The target is a galectin-7-like protein from the insect Contarinia nastutii, and the sequence used here may be just one domain of it: MRSISANYPEVPLLYSIPGDLQHNSKIEIIGQMLHRNRFRVDLKTGSKVPVGIHDDTNDDVIFHLSIRPFCNEIVRNHMTQGRWGHEEREGGCPIQYGSQFNMLILIEDDKFKVTINNLQFCEFKHRLRLSLAKFLYISGEVKIHFIKIRNDSYDDTRSARTI

The binder is an 89-residue minibinder, and its starting sequence is: MKEEKKQKLIDEIVELNVQYIRSDNQYKKDGYQDIAVEKLEKIEDLDEDILDEIEKKLNKRKFTEEEKKQKKRALKALYGIGKYIMENR

A model of the two together, with the target as the first chain:
């Protein structure tokens, strides 16, 4: 079992994902949306931190979430060679300014499943190879209270131990 | 706030939104928007008339048909974020 977790990390954050994301991998994020604008969650191919208007990164983004309460949207997309793909915007924005949230990104063979506040929010079919997702990047108007990345790919057999 | 300083901020916000609209790099677009929000926050007497003035100035600029879709997104953000700033002062 390969995992990483942190309590109250500074934002922006960039974590190397331990091992490869695979079916049943999970990313758990508990935080508080701040007051205005947006925050983002990116699964990236490389460690280069975006630098705003001077950005010259060549890293691809395997899965992008942009949380935008000001327009009641969470935008989902991918990026290759500095170009964004087709946006998926349906479902509104269940994260409100100033509110605490939990977000679970469950990885399946064919898609990401995103749960927000214990309700399924969206699915995002894989557009790029999942194995290219090497880094987790979070930036913007958010405080992170807890973050955990788990690569757990088999059934728990501990109940067999307890007999 | 001096009227000259306010007008400078308004003109800068207009230009940042033009750069947002015309950029095809989303990290740069987000960067332009971040700076525009910081400047919008510096306008002490921000009201809907100021947001409308920014929209009117953007409407005077020329955009391609693809950029007009981005202008709609920029204006949605301007009013959404601007109203949030006003309500939380």
């Amino acid at each position: 079992m390969r995992s990483i977790s942190a309590n109250y990390p500074e934002v922006p954050l960039l974590y190397s994902i331990p091992g490869d994301l695979q079916h049943n991998s999970k990313i758990e994020i508990i935080g508080q949306m701040l007051h205005r604008n947006r925050f983002r969650v990116d699964l990236k191919t490389g460690s280069k931190v975006p630098v705003g208007i001077h950005d010259d990164t060549n890293d691809d983004v395997i899965f992008h979430l942009s949380i935008r309460p000001f327009c009641n949207e969470i935008v989902r997309n991918h990026m290759t060679q500095g170009r964004w793909g087709h946006e998926e915007r349906e479902g509104g924005c269940p994260i409100q300014y100033g509110s605490q949230f939990n977000m679970l990104i469950l990885i399946e063979d064919d898609k990401f499943k995103v749960t927000i506040n214990n309700l399924q929010f969206c699915e995002f079919k894989h557009r790029l190879r999942l194995s290219l997702a090497k880094f987790l990047y979070i930036s913007g108007e958010v405080k992170i209270h807890f973050i955990k990345i788990r690569n757990d790919s088999y059934d728990d057999t501990r109940s067999a131990r307890t007999i | 706030m001096k009227e000259e300083k306010k007008q400078k901020l308004i003109d800068e916000i207009v230009e940042l939104n033009v750069q947002y609209i015309r950029s095809d790099n989303q990290y740069k677009k987000d960067g332009y928007q971040d700076i525009a929000v910081e400047k919008l926050e510096k306008i002490e007497d921000l009201d809907e008339d100021i947001l409308d003035e920014i929209e009117k100035k953007l409407n005077k600029r020329k955009f391609t048909e693809e950029e007009k879709k981005q202008k709609k997104r920029a204006l949605k953000a301007l009013y959404g974020i601007g109203k949030y700033i006003m309500e939380n002062r």

Every structure and every outcome described here comes from computation, not from an experiment.

The modelled binder meets the target with a loop (residues 24 to 27) and two helices. In the loop, the binder's Gln26 lies on the target's Trp84, while Tyr27 reaches Arg40, Pro50 and Asp55 and hydrogen-bonds to Asp42. On helix 2, Lys28, Tyr32 and Ile35 gather around the target's Ile53, and Asp30, Asp34 and Glu41 form salt bridges with a basic patch that includes Arg36, Arg38 and Arg40. On helix 4, Arg73 pairs with Glu73 and Glu87 nearby, Ala77 and Ile81 cover Phe70, and Tyr84 rests among His35, Arg36 and Tyr97. Each variant below carries one or two edits to the parent, the best design so far.

The first edit is Q26E, in the loop, where the parent's Gln26 lies against the target's Trp84. It is through Q26E that the binder is modified, and its predicted affinity for the target holds steady, so the parent stays as it was. The new Glu26 keeps its contact with Trp84 and adds a salt bridge with Arg68, but it also sits close to Glu87. Attraction to one neighbor and repulsion from the other may roughly cancel.

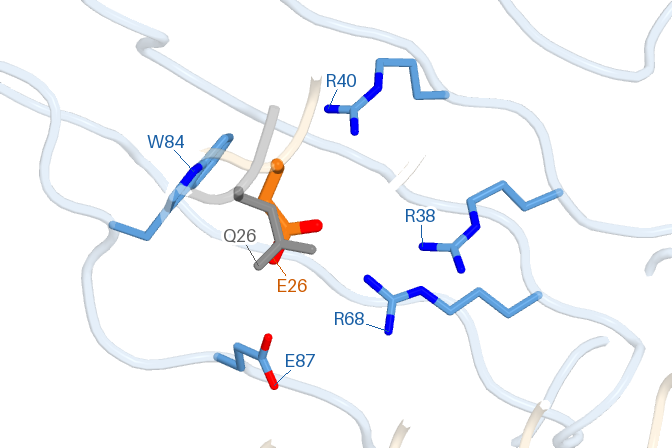
Q26E near the target's Arg68, Trp84 and Glu87, with the old side chain in gray, the new one in orange and the target's residues in blue. The close-ups each come from a single predicted structure, whose polar contacts are dashed; the text counts only contacts that most of the models share.

Next comes K28W/I81Q. Lys28, at the start of helix 2, touches the target's Ile53 and Asp55; Ile81, on helix 4, covers Phe70. Carrying K28W/I81Q, the binder is predicted to attach to the target far less firmly, and neither edit is kept. The model finds no docked arrangement it trusts. Trp28 gives up a positive charge near an acidic residue, and Gln81 puts a polar group against an aromatic one; either could hurt, and the pair can't be separated here.

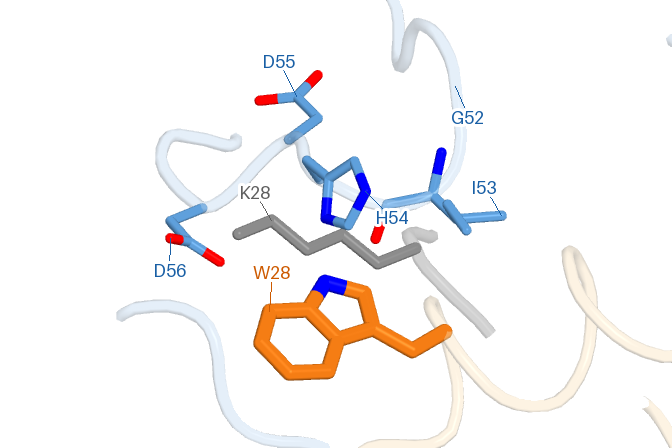
K28W beside the target's Ile53, Asp55 and Asp56.

N25T/Y27F returns to the loop. Asn25 only grazes the target's Asp55, while Tyr27 contacts Arg40, Pro50 and Asp55 and hydrogen-bonds to Asp42. Given N25T/Y27F, the variant is expected to fall far short of the parent in binding the target, and both edits are dropped. Again no dependable pose emerges. Phe27 keeps the aromatic ring but lacks the hydroxyl, so the lost hydrogen bond may matter, though N25T could share the blame.

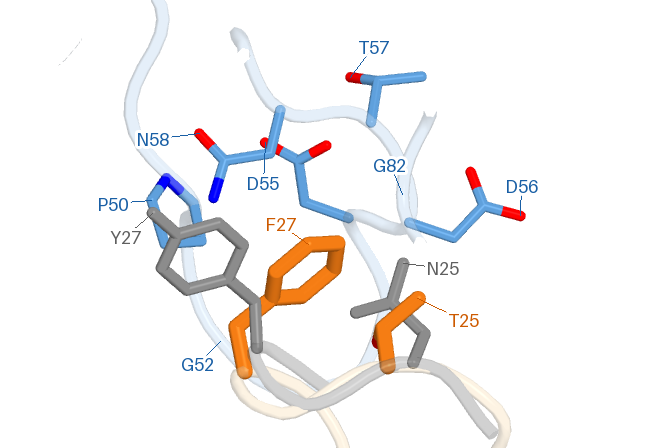
N25T and Y27F in the loop, near the target's Pro50, Asp55 and Thr57.

N25H changes the same loop position alone, replacing the asparagine that grazes Asp55. The N25H variant is built from the parent, and toward the target it is predicted to be the stronger binder. His25 is carried forward. It makes only light contact itself, with the target's Asp56 and Gly82, but the neighboring Gln26 now hydrogen-bonds to Trp84. That added bond may account for some of the gain.

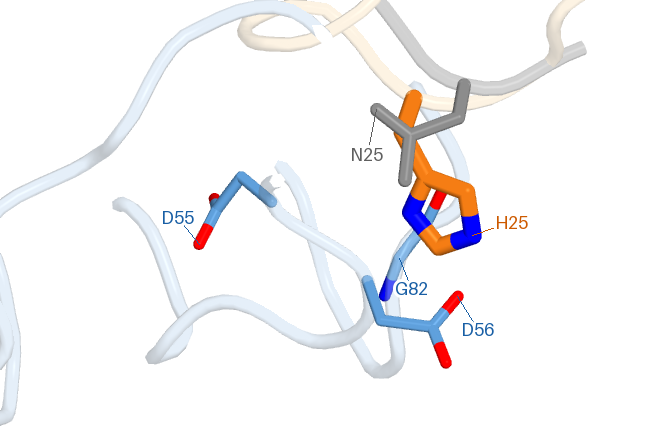
N25H near the target's Asp55, Asp56 and Gly82.

K28L revisits the start of helix 2, where Lys28 now rests mainly on the target's Ile53. It is through K28L that the binder is modified, and its predicted affinity for the target falls steeply, so Lys28 stays. The model offers no reliable pose. Leucine should tolerate Ile53 well, so the likelier cost is the lysine's positive charge, in a neighborhood that includes Asp55 and Asp56.

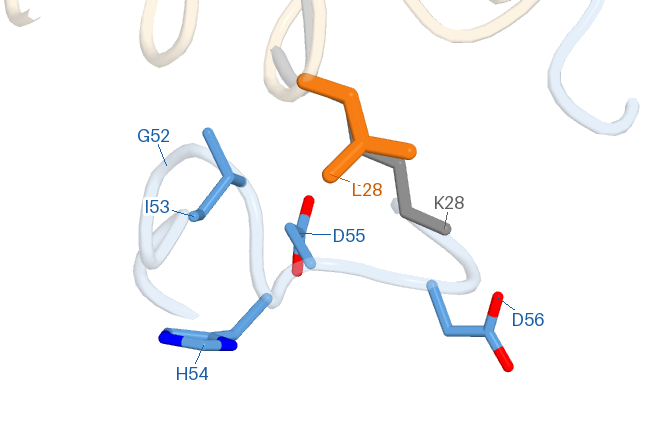
K28L, laid onto the parent's pose, near the target's Ile53, Asp55 and Asp56.

D24N is a small change at the front of the loop, where Asp24 lightly touches the target's Gly82 and Arg83. Carrying D24N, the binder is predicted to attach to the target more firmly, and Asn24 joins the parent. The new residue still makes only light contact, now reaching Trp84 as well. The edit removes a negative charge, but the contacts don't explain why that should help beside an arginine.

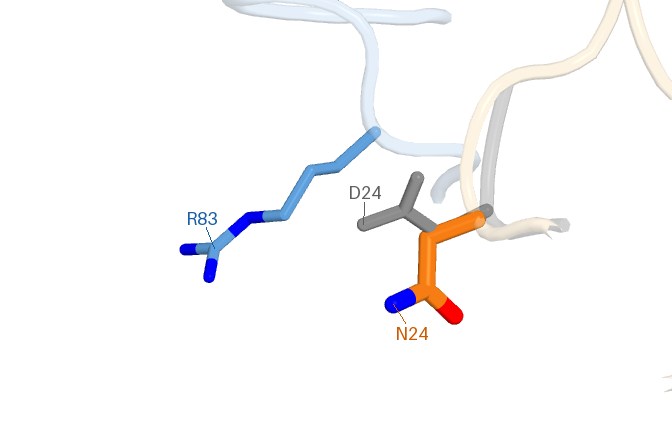
D24N beside the target's Arg83.

Q33W/E38R alters two places on helix 2. Gln33 lies against the target's Arg38 and hydrogen-bonds to it; Glu38 has no steady contact with the target. Given Q33W/E38R, the variant is expected to surpass the parent in binding the target, and both edits are carried forward. Trp33 now covers Phe70 and hydrogen-bonds to Asn37, while Arg38 of the binder sits near the target's Arg36, a pairing of like charges. The aromatic contact with Phe70 is a plausible source of the gain, but the two edits were never tested apart.

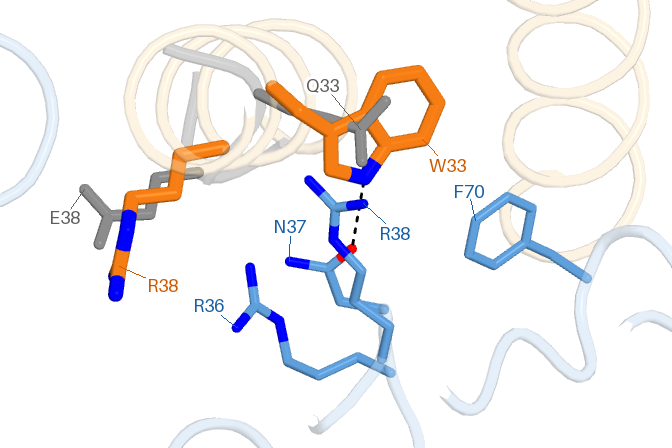
Q33W and E38R near the target's Arg36, Asn37, Arg38 and Phe70.

Y27D goes back to the loop tyrosine, which in this parent has a wide set of contacts, among them Arg40, Pro50, Thr57 and Met79, plus a hydrogen bond to Asp42. The Y27D variant is built from the parent, and toward the target it is predicted to be much the weaker binder. Tyr27 stays. Asp27 gains a salt bridge with Arg40 but otherwise keeps only Pro50. One new charge pair probably can't repay the loss of so much aromatic surface.

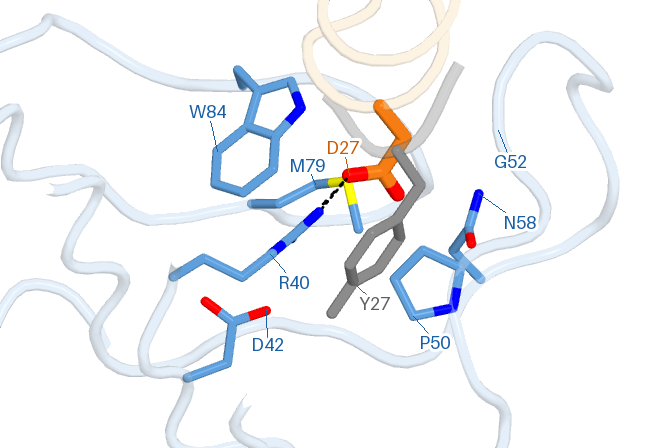
Y27D near the target's Arg40, Asp42, Pro50 and Met79.

Y32E acts on helix 2, where Tyr32 lies against the target's Ile53. It is through Y32E that the binder is modified, and its predicted affinity for the target drops sharply, leaving the parent unchanged. No trustworthy pose comes back. A charged carboxylate is a poor match for the greasy side chain of Ile53, which probably explains much of the loss.

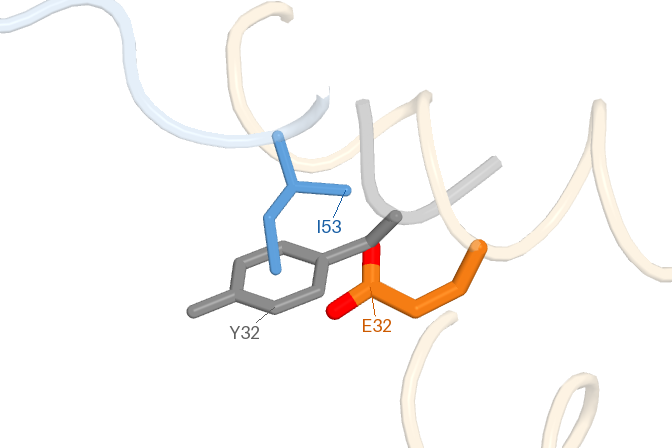
Y32E facing the target's Ile53.

G31L/V37F enlarges two helix 2 residues. Gly31 lightly touches the target's Gly52 and Ile53, and Val37 rests on Asn37. Carrying G31L/V37F, the binder is predicted to attach to the target far less firmly, so neither edit is kept. The model can't place the variant with confidence. Both new side chains are bulkier, and crowding is a reasonable guess, though which one does the harm is unknown.

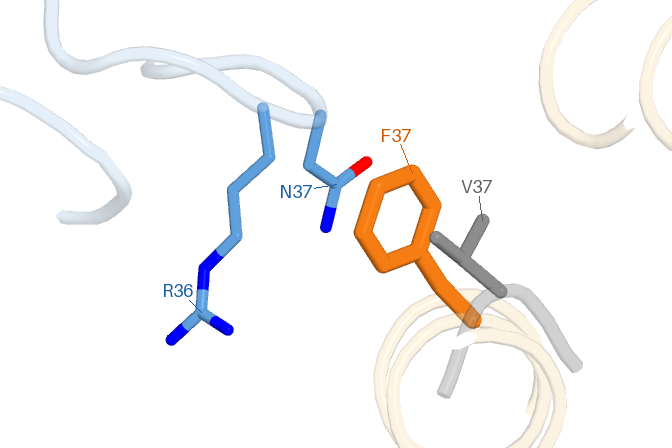
V37F near the target's Arg36 and Asn37.

N24G/Y32M pairs a loop edit with a helix edit. Asn24 shares a backbone-to-backbone hydrogen bond with the target's Trp84, and Tyr32 covers Ile53. Given N24G/Y32M, the variant is expected to fall far short of the parent in binding the target, and both residues revert. There is no convincing pose. Glycine may loosen the loop, and methionine, though nonpolar, lacks the tyrosine's ring; the result can't say which counts more.

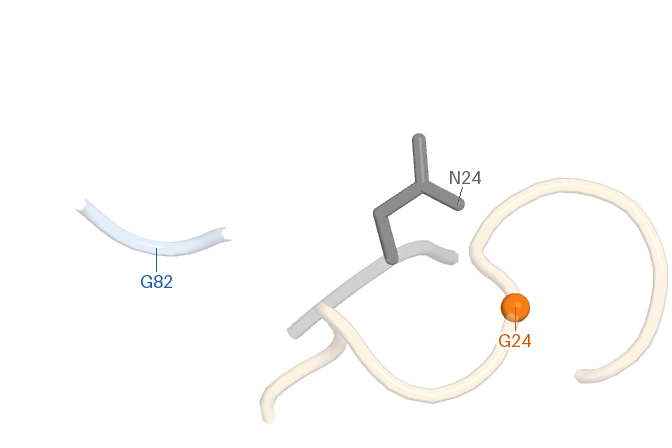
N24G, laid onto the parent's pose, near the target's Gly82.

R73E/Y84A moves to helix 4. Arg73 forms a salt bridge with the target's Glu87 while lying close to Arg89, and Tyr84 touches His35 and Tyr97 and hydrogen-bonds to the backbone of His35. The R73E/Y84A variant is built from the parent, and toward the target it is predicted to be far the weaker binder. Neither edit is carried forward. Glu73 of the binder switches partners, pairing with Arg89 instead of Glu87, while Ala84 keeps only faint contact with Phe70 and Tyr97. The lost tyrosine contacts probably contribute, but the charge reversal may too.

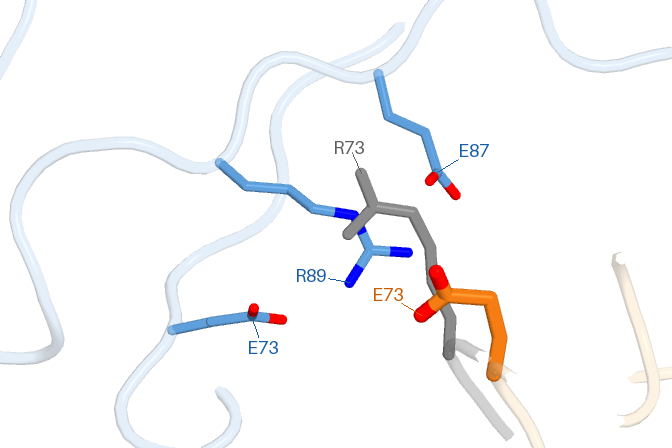
R73E among the target's Glu73, Glu87 and Arg89.

H25R changes the loop's His25, which by now rests on the target's Asp55, Met79 and Gly82. It is through H25R that the binder is modified, and its predicted affinity for the target rises, so Arg25 enters the parent. The loop's contacts are rearranged: the backbones of Arg25 and Tyr27 hydrogen-bond with those of Trp84 and Gly82, and the backbone of Gln26 also bonds to Trp84. Tyr27 gives up Arg40 in exchange. The extra backbone bonds may explain the gain, though no steady contact of the arginine side chain itself stands out.

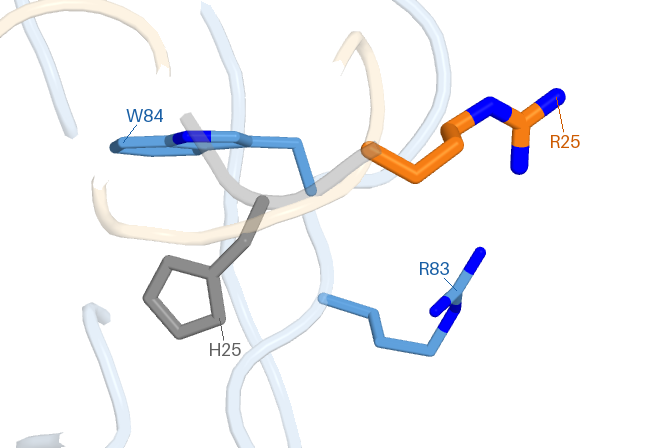
H25R near the target's Arg83 and Trp84, with the old binder laid onto the new pose.

Q26Y/W33T combines the loop with helix 2. Gln26 bonds to the target's Trp84 through its backbone, and Trp33 covers Phe70 and hydrogen-bonds to Asn37. Carrying Q26Y/W33T, the binder is predicted to attach to the target far less firmly, and the parent keeps both original residues. No pose can be relied on. Threonine is too small to replace tryptophan's aromatic surface, a likely part of the cost, but the new tyrosine could be at fault as well.

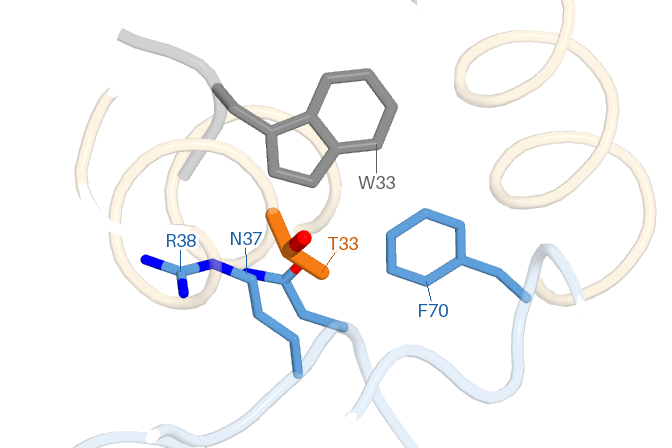
W33T, laid onto the parent's pose, near the target's Asn37, Arg38 and Phe70.

Y27L tests the loop tyrosine once more. It now touches the target's Pro50, Thr57 and Met79, and its backbone bonds with that of Gly82. Given Y27L, the variant is expected to fall far short of the parent in binding the target, and Tyr27 remains. The model gives no steady pose. Leucine is nonpolar but has neither the ring nor the hydroxyl, and that loss is the simplest explanation.

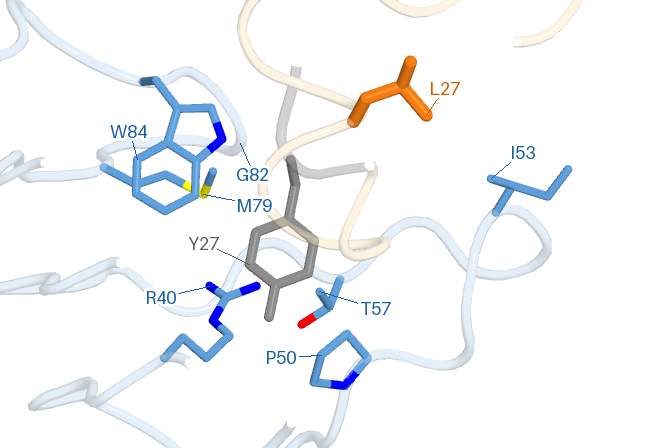
Y27L, laid onto the parent's pose, near the target's Pro50, Thr57, Met79 and Gly82.

G80E places a charged side chain on helix 4, where Gly80 just grazes the target's Phe70. The G80E variant is built from the parent, and toward the target it is predicted to be much the weaker binder. Gly80 is kept. Glu80 rests on Cys71, and the whole pose shifts: Arg25 gains a salt bridge with Asp56, but the backbone bonds from Arg25 and Gln26 to Trp84 disappear. A bulky, charged group in a tight, largely nonpolar spot may be what pushes the binder out of place.

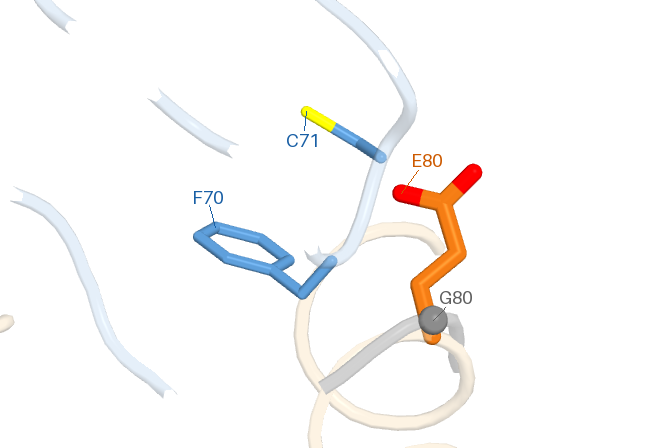
G80E near the target's Phe70 and Cys71.

The best design overall is therefore the parent that carries D24N, N25R, Q33W and E38R, and it is predicted to bind far better than the starting design: MKEEKKQKLIDEIVELNVQYIRSNRQYKKDGYWDIAVRKLEKIEDLDEDILDEIEKKLNKRKFTEEEKKQKKRALKALYGIGKYIMENR

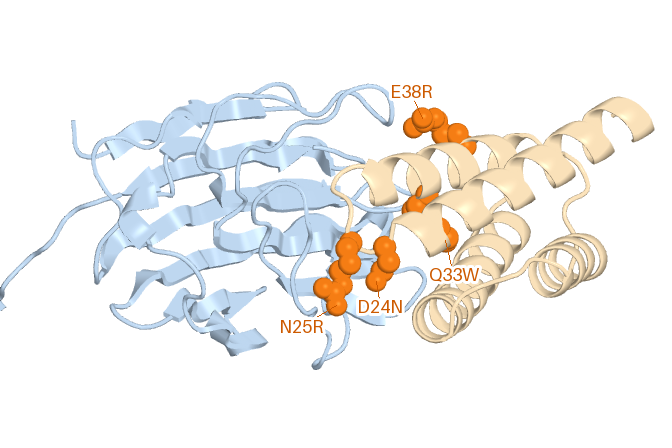
The whole final complex, with the target in pale blue, the binder in pale orange and the side chains that differ from the start shown as orange spheres.

Taken together, the predictions favor a binder that treats this site as several small neighborhoods. Position 27 wants a tyrosine: phenylalanine (tested alongside N25T), aspartate and leucine all fare far worse. Position 28 favors lysine over tryptophan or leucine, and position 32 favors tyrosine near the target's Ile53, with glutamate a clear misfit and methionine doubtful because it came with another edit. Over Phe70, an aromatic residue at position 33 looks useful, beside the nonpolar Ala77 and Ile81, though Trp33 was never tested by itself. In the loop, asparagine at 24 and arginine at 25 are favored, perhaps because they suit a backbone that bonds with Trp84 and Gly82; position 26 accepts glutamine or glutamate about equally. Around the edges, charges should complement the target: acids at 30, 34 and 41 face its arginines, and an arginine at 73 faces Glu73 and Glu87. Tyr84 seems worth keeping too, although its removal was tested only together with the reversal at 73. What to avoid is a charge set against the nonpolar patches, the loss of the aromatic ring at 27, and added bulk where the helices pass close to the target, most clearly at Gly80 and possibly at Gly31 and Val37.